# Reshaping a nanobody against ribonuclease VapC

The target is ribonuclease VapC from the Bacteroidota/Chlorobiota group.

Target sequence: MSGRDVLLDTNAVLYLLGGRIQFETLPAGVFHISCITEMELLSYPKLKKTEEQAILRFLKEVDIIDLNSEVRSLAVTLRRRYSLRLPDAIIAATSIVRTAPLVTFDKRLMKIEGLQVVRLPLSTRRLI

Starting nanobody, numbered sequentially along the chain: QVQLQESGGGSVQPGGSLTLSCAASGYGYLNLLMGWFRQAPGKENEGVAAITLFDGSTTYADSVKGRFTISRDNAKDTVYLRMNSLKPEDTAIYYCASKRANLKRGEPSDYWGQGTQVTVSS

All structures and binding effects here are computed rather than measured, and may be mistaken.

## CDR3 and the CDR2 aromatic ring

The first mutant, Lys99Met, decreases predicted affinity. In the starting nanobody, Lys99 of CDR3 rests against target Phe23 and forms a salt bridge with target Glu24. Methionine keeps a long, flexible side chain but has no charge. Losing the salt bridge may matter in this background, but the mutant cannot be placed reliably on the target, so its contacts are unknown. The starting sequence remains the working design.

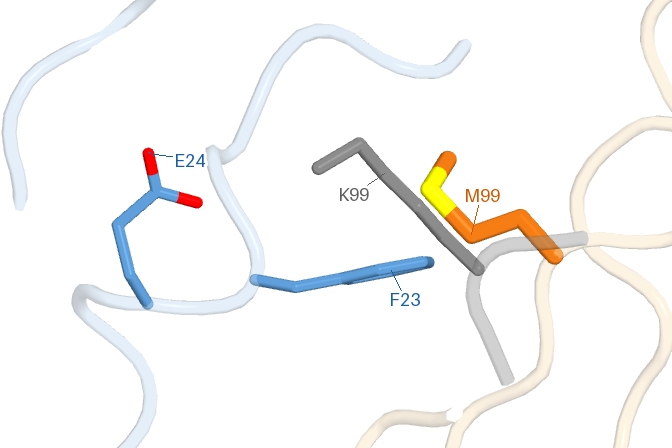
Lys99Met, with the old side chain in gray, the new one in orange, and target Phe23 and Glu24 in blue. The close-ups each come from a single predicted structure, whose polar contacts are dashed; the text counts only contacts that most of the models share.

With Gly106Arg, predicted affinity is about the same. Gly106 of CDR3 only grazes target Pro27, Ala28 and Gly29, whereas arginine lies against Ala28. Elsewhere the binder gains hydrogen bonds to target Arg125 and Thr50 and contact with Leu17, but loses packing against target Leu16, Gly18 and Ala54. These changes may offset one another, and glycine stays.

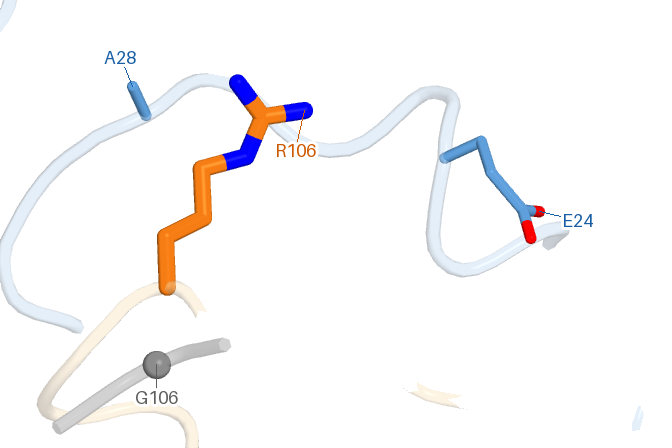
Gly106Arg near target Glu24 and Ala28, with the old binder superimposed on the new pose.

Phe54Trp + Lys99Arg brings a large decrease in predicted affinity. Phe54 of CDR2 sits among target Leu14, Leu17, Glu51 and Ile55, and its backbone hydrogen bonds to that of Leu17. Tryptophan may be too bulky for this mostly hydrophobic site, while arginine keeps the charge at position 99 but changes its shape. With no trustworthy model of the complex, neither substitution can be singled out, and both are dropped.

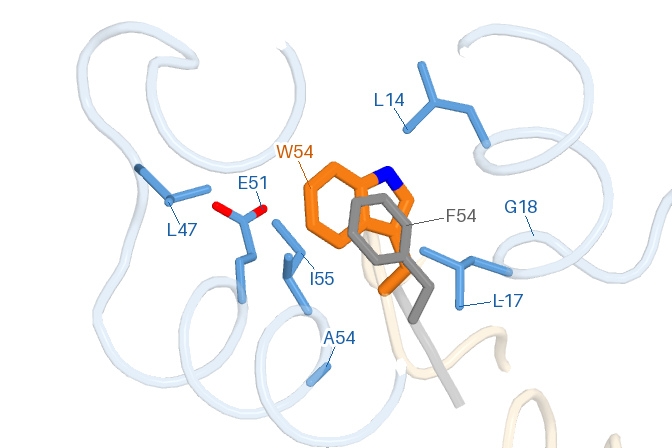
Phe54Trp among target Leu14, Leu17, Glu51, Ala54 and Ile55.

Arg100Ser greatly increases predicted affinity. Both arginine and serine only brush target Phe23, so direct contact does not explain the gain. The new interactions lie elsewhere: binder Leu32 meets target Leu17, binder Leu103 reaches target Val62, and framework Asn74 hydrogen bonds to the backbone of target Thr50. A small side chain may let CDR3, and the binder with it, settle more closely. This mutant becomes the working design.

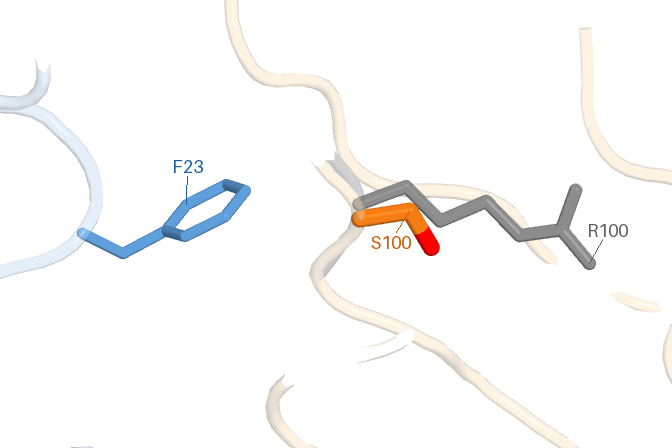
Arg100Ser beside target Phe23.

Predicted affinity hardly moves with Phe54Tyr. Either ring contacts target Leu14, Leu17, Glu51, Ala54 and Ile55, and the backbone hydrogen bond to Leu17 persists. The site appears to tolerate the added hydroxyl without benefiting from it, and the working design keeps phenylalanine.

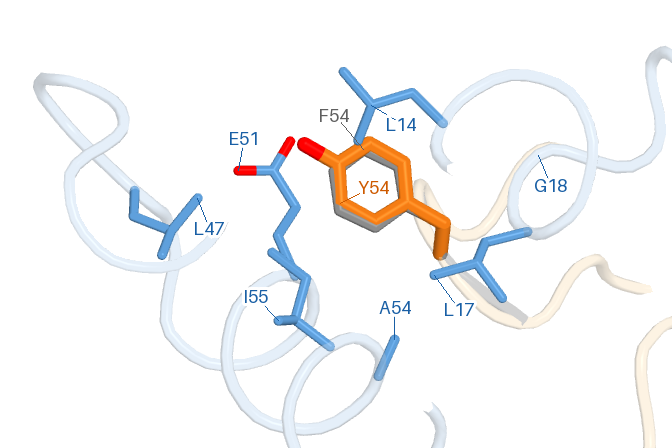
Phe54Tyr surrounded by target Leu14, Leu17, Glu51, Ala54 and Ile55.

## The margins near target Glu61 and Phe23

Gly28Asn, in CDR1, decreases predicted affinity. Glycine makes only glancing contact with target Glu61, while asparagine forms a hydrogen bond to it through its backbone. The contacts therefore do not account for the loss. Glycine's flexibility may suit this loop, and a new hydrogen bond can add little when it replaces one to water. Gly28 is retained.

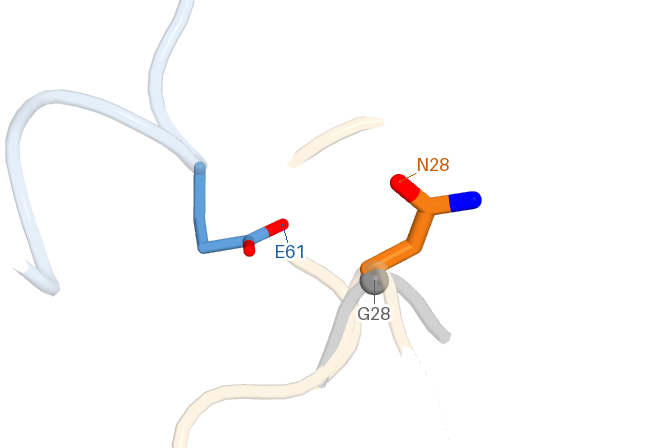
Gly28Asn next to target Glu61.

With Ser100Val, predicted affinity decreases sharply. Valine, like serine, scarcely meets target Phe23, but packing is lost between binder Leu30 and target Glu61, binder Leu32 and target Leu17, and binder Thr52 and target Gly18. Both long arginine and branched valine fare much worse than serine, which suggests that this position influences how the loops sit and prefers a small, polar residue. Serine stays.

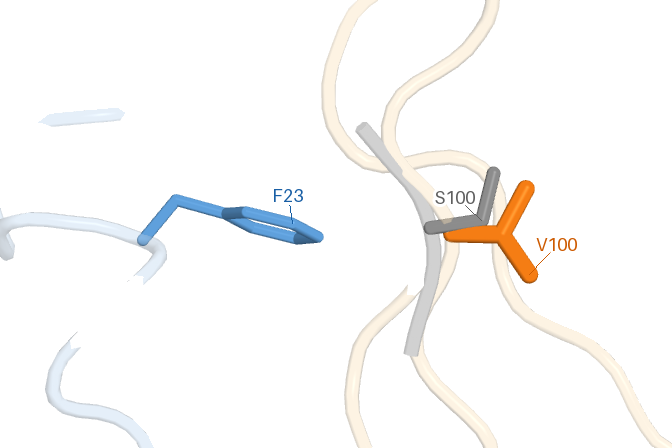
Ser100Val alongside target Phe23.

## CDR2 and CDR3 along the target's loops and strand

Thr52Ile increases predicted affinity. In the working design, Thr52 of CDR2 lies against target Gly18. Isoleucine keeps that contact and also reaches target Leu127, so replacing a hydroxyl with hydrocarbon plausibly suits this nonpolar neighbor.

The effect may not be purely local. Binder Asp55 gains a salt bridge with target Arg125, and framework Arg72 now touches and hydrogen bonds to target Thr50. In exchange, binder Leu30 and Leu53 lose their packing with target Glu61 and Ala54, respectively, and binder Phe54 loses its backbone bond to target Leu17. Thr52Ile joins Arg100Ser in the working design.

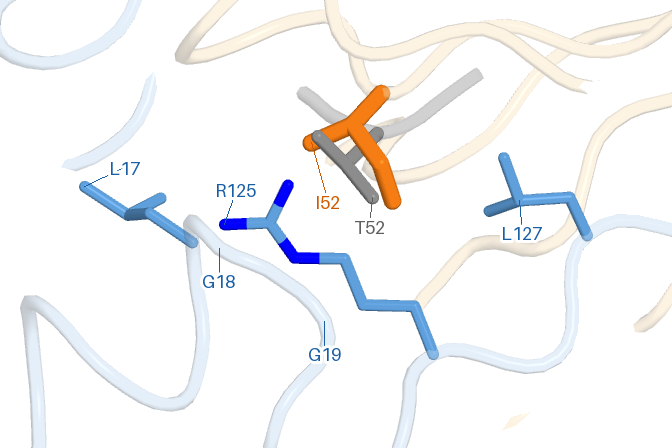
Thr52Ile with target Leu17, Gly18, Gly19, Arg125 and Leu127.

For Ser57Gly + Leu103Tyr, predicted affinity decreases steeply. Glycine removes the hydroxyl of binder Ser57, and the hydrogen bond to target Arg125 disappears. In CDR3, tyrosine preserves leucine's backbone bond to target Phe31 and its packing with target Phe31, Phe58 and Glu61, and adds Val62. However, binder Leu32 parts from target Leu17, and binder Asn74 loses its bond to target Thr50. Either the missing serine or the larger ring could be responsible, and neither substitution is kept.

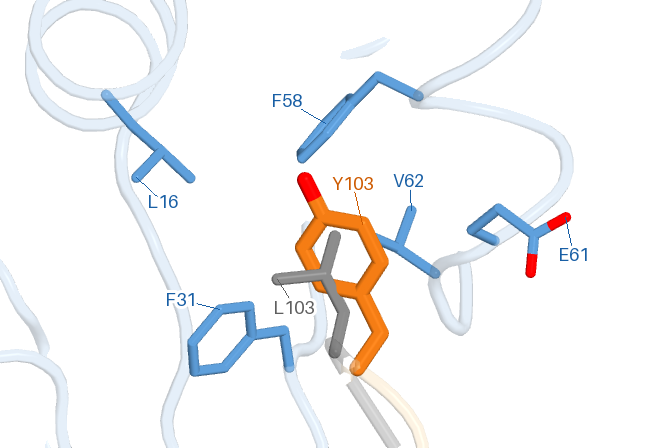
Leu103Tyr among target Leu16, Phe31, Phe58, Glu61 and Val62.

## Around target Phe23 and Arg125

Lys99Ala + Ala101Ile gives an increase in predicted affinity. By now, binder Lys99 leans on target Phe23 without its original salt bridge, so the charge may be more dispensable than when methionine was tried. Alanine only skims Phe23. Binder Ala101 has no consistent target contact, and its replacement lightly touches target Phe23 and Leu26. A less charged, more hydrophobic surface may suit that patch, but such faint contacts neither explain the gain nor show which substitution supplies it. Both enter the working design.

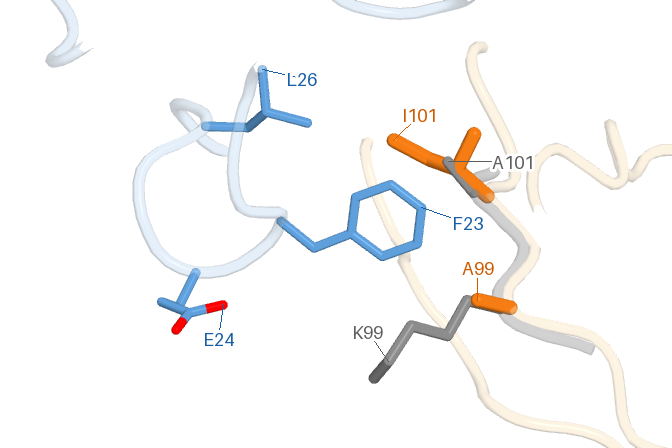
Lys99Ala + Ala101Ile near target Phe23, Glu24 and Leu26.

Predicted affinity decreases with Leu32Ile + Ser57Pro. Leu32 of CDR1 spans target Leu16, Leu17 and Phe23, whereas isoleucine, which branches nearer the backbone, misses Leu16. Proline rests against target Arg125 but cannot supply serine's hydrogen bond. Binder Arg72 also leaves target Thr50. Added packing with target Gln53 and Ala54, and a restored backbone bond to target Leu17, apparently fail to compensate. The effects of the two substitutions cannot be separated, and the pair is discarded.

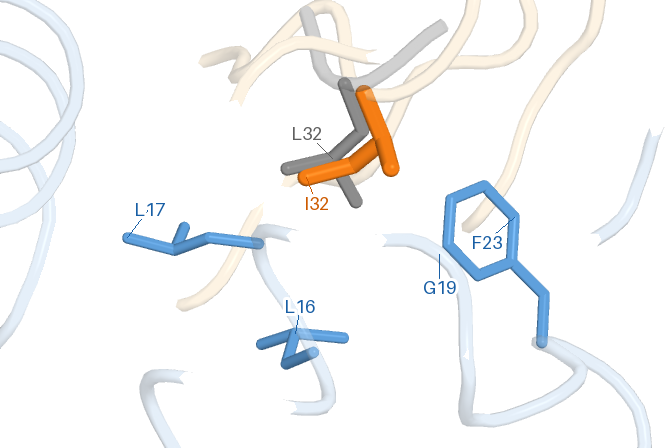
Leu32Ile beside target Leu16, Leu17, Gly19 and Phe23.

Asp55Arg leaves predicted affinity essentially unchanged. Asp55 of CDR2 forms a salt bridge with target Arg125, and arginine pairs with target Glu51 instead, while binder Arg72 loses its packing against target Thr50. The charge reversal is probably tolerated because partners of both signs lie within reach. Aspartate remains in the working design.

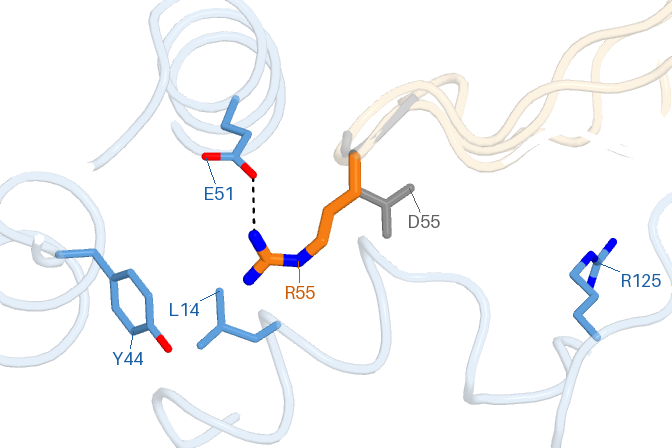
Asp55Arg with target Leu14, Tyr44, Glu51 and Arg125.

## CDR3 at target Phe31 and Phe58

Leu103Phe + Gly106Arg greatly decreases predicted affinity. Phenylalanine keeps the backbone bond to target Phe31 and the packing with target Phe31, Phe58 and Glu61, but exchanges target Val62 for Leu16. Binder Gly106 now has a backbone hydrogen bond to target Gly29. Arginine gives this up for bonds to the backbone of target Leu26 and Pro27, and lies along those residues, Ala28 and Phe31. More extensive contact need not mean a better fit, and the mutant is set aside.

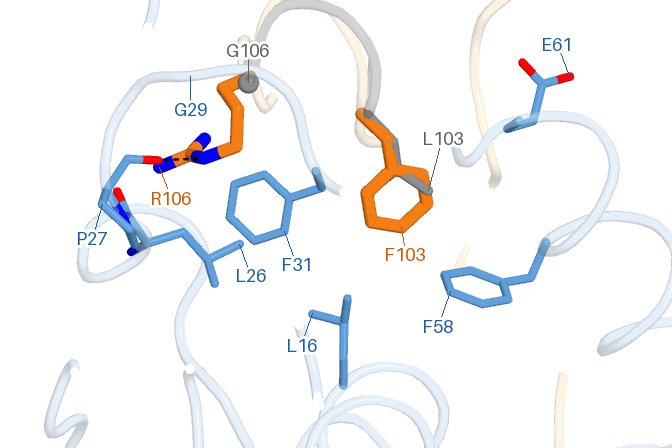
Leu103Phe + Gly106Arg among target Leu16, Leu26, Pro27, Gly29, Phe31, Phe58 and Glu61.

Leu103Phe alone also decreases predicted affinity, though less severely. The ring again trades target Val62 for Leu16, and binder Ile52 loses contact with target Leu127. Every mutant with an aromatic residue at position 103 has fared worse, suggesting that leucine's smaller, aliphatic shape fits better. The comparison also implies that Gly106Arg adds a penalty alongside Phe103, despite being neutral in the starting nanobody, where it had no bond to target Gly29 to disrupt. Leucine stays.

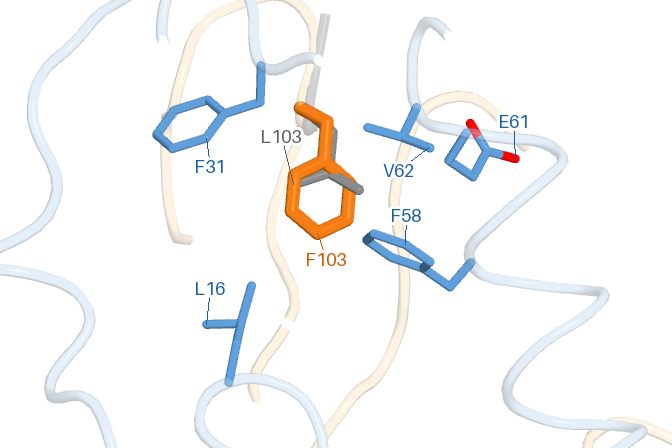
Leu103Phe with target Leu16, Phe31, Phe58, Glu61 and Val62.

## CDR2 near target Tyr44 and Leu127

Phe54Tyr, repeated in the current working design, again makes no appreciable difference to predicted affinity. The ring keeps its contacts with target Leu14, Leu17, Glu51, Ala54 and Ile55, and this time tyrosine also hydrogen bonds to target Tyr44. That bond may only repay the cost of taking the hydroxyl out of water. The substitution is not carried forward.

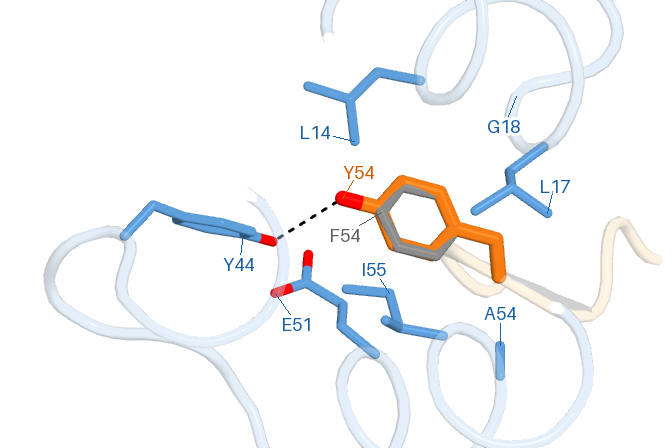
Phe54Tyr near target Leu14, Leu17, Tyr44, Glu51, Ala54 and Ile55.

With Thr59Ser, predicted affinity holds about steady. Both residues sit against target Leu127, and binder Ala99 gains packing with target Phe23. Threonine's extra methyl group seems to contribute little, and the working design is left as it is.

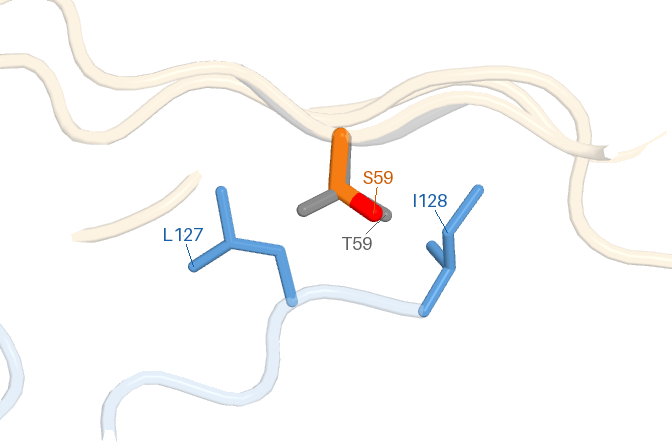
Thr59Ser beside target Leu127 and Ile128.

## The whole interface

The best design carries Thr52Ile + Lys99Ala + Arg100Ser + Ala101Ile. Its predicted affinity is far higher than that of the starting nanobody, and its interface is modelled with confidence.

Final sequence: QVQLQESGGGSVQPGGSLTLSCAASGYGYLNLLMGWFRQAPGKENEGVAAIILFDGSTTYADSVKGRFTISRDNAKDTVYLRMNSLKPEDTAIYYCASASINLKRGEPSDYWGQGTQVTVSS

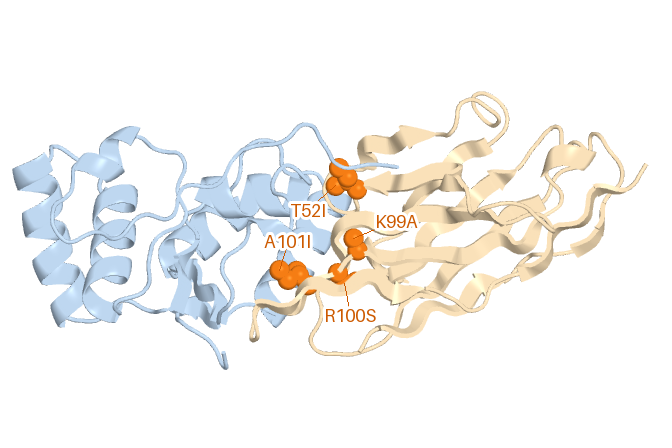
The final complex, with the target in pale blue, the binder in pale orange, and side chains that differ from the start as orange spheres.

Against this target, the predictions favor hydrophobic side chains of well-matched size. Binder position 54 takes phenylalanine or tyrosine against target Leu14, Leu17 and Ile55. Leucine suits position 103, against target Phe31, Phe58 and Val62, and binder Leu32 covers target Leu16, Leu17 and Phe23. Isoleucine is preferred at position 52, where it joins binder Leu33 and Thr59 around target Leu127.

Polar contacts surround this packing in the model. Binder Asp55 and Ser57 engage target Arg125, although position 55 also accepts arginine. Framework Arg72, Asn74, Ala75 and Asp77 meet the target helix bearing Thr50, Gln53 and Arg57. In CDR3, Lys104 pairs with target Asp63, and the backbones of Leu103 and Gly106 bond to target Phe31 and Gly29.

Near target Phe23, the predictions strongly favor a small serine at binder position 100, even though it hardly contacts the target, and they favor Ala99 and Ile101 as a pair. They argue against arginine or valine at 100, aromatic rings at 103, asparagine at 28 and, in the starting background, methionine at 99. Tryptophan at 54, arginine at 99 or 106, isoleucine at 32, and glycine or proline at 57 also call for caution, although each lowers predicted affinity only in a mutant that carries another substitution.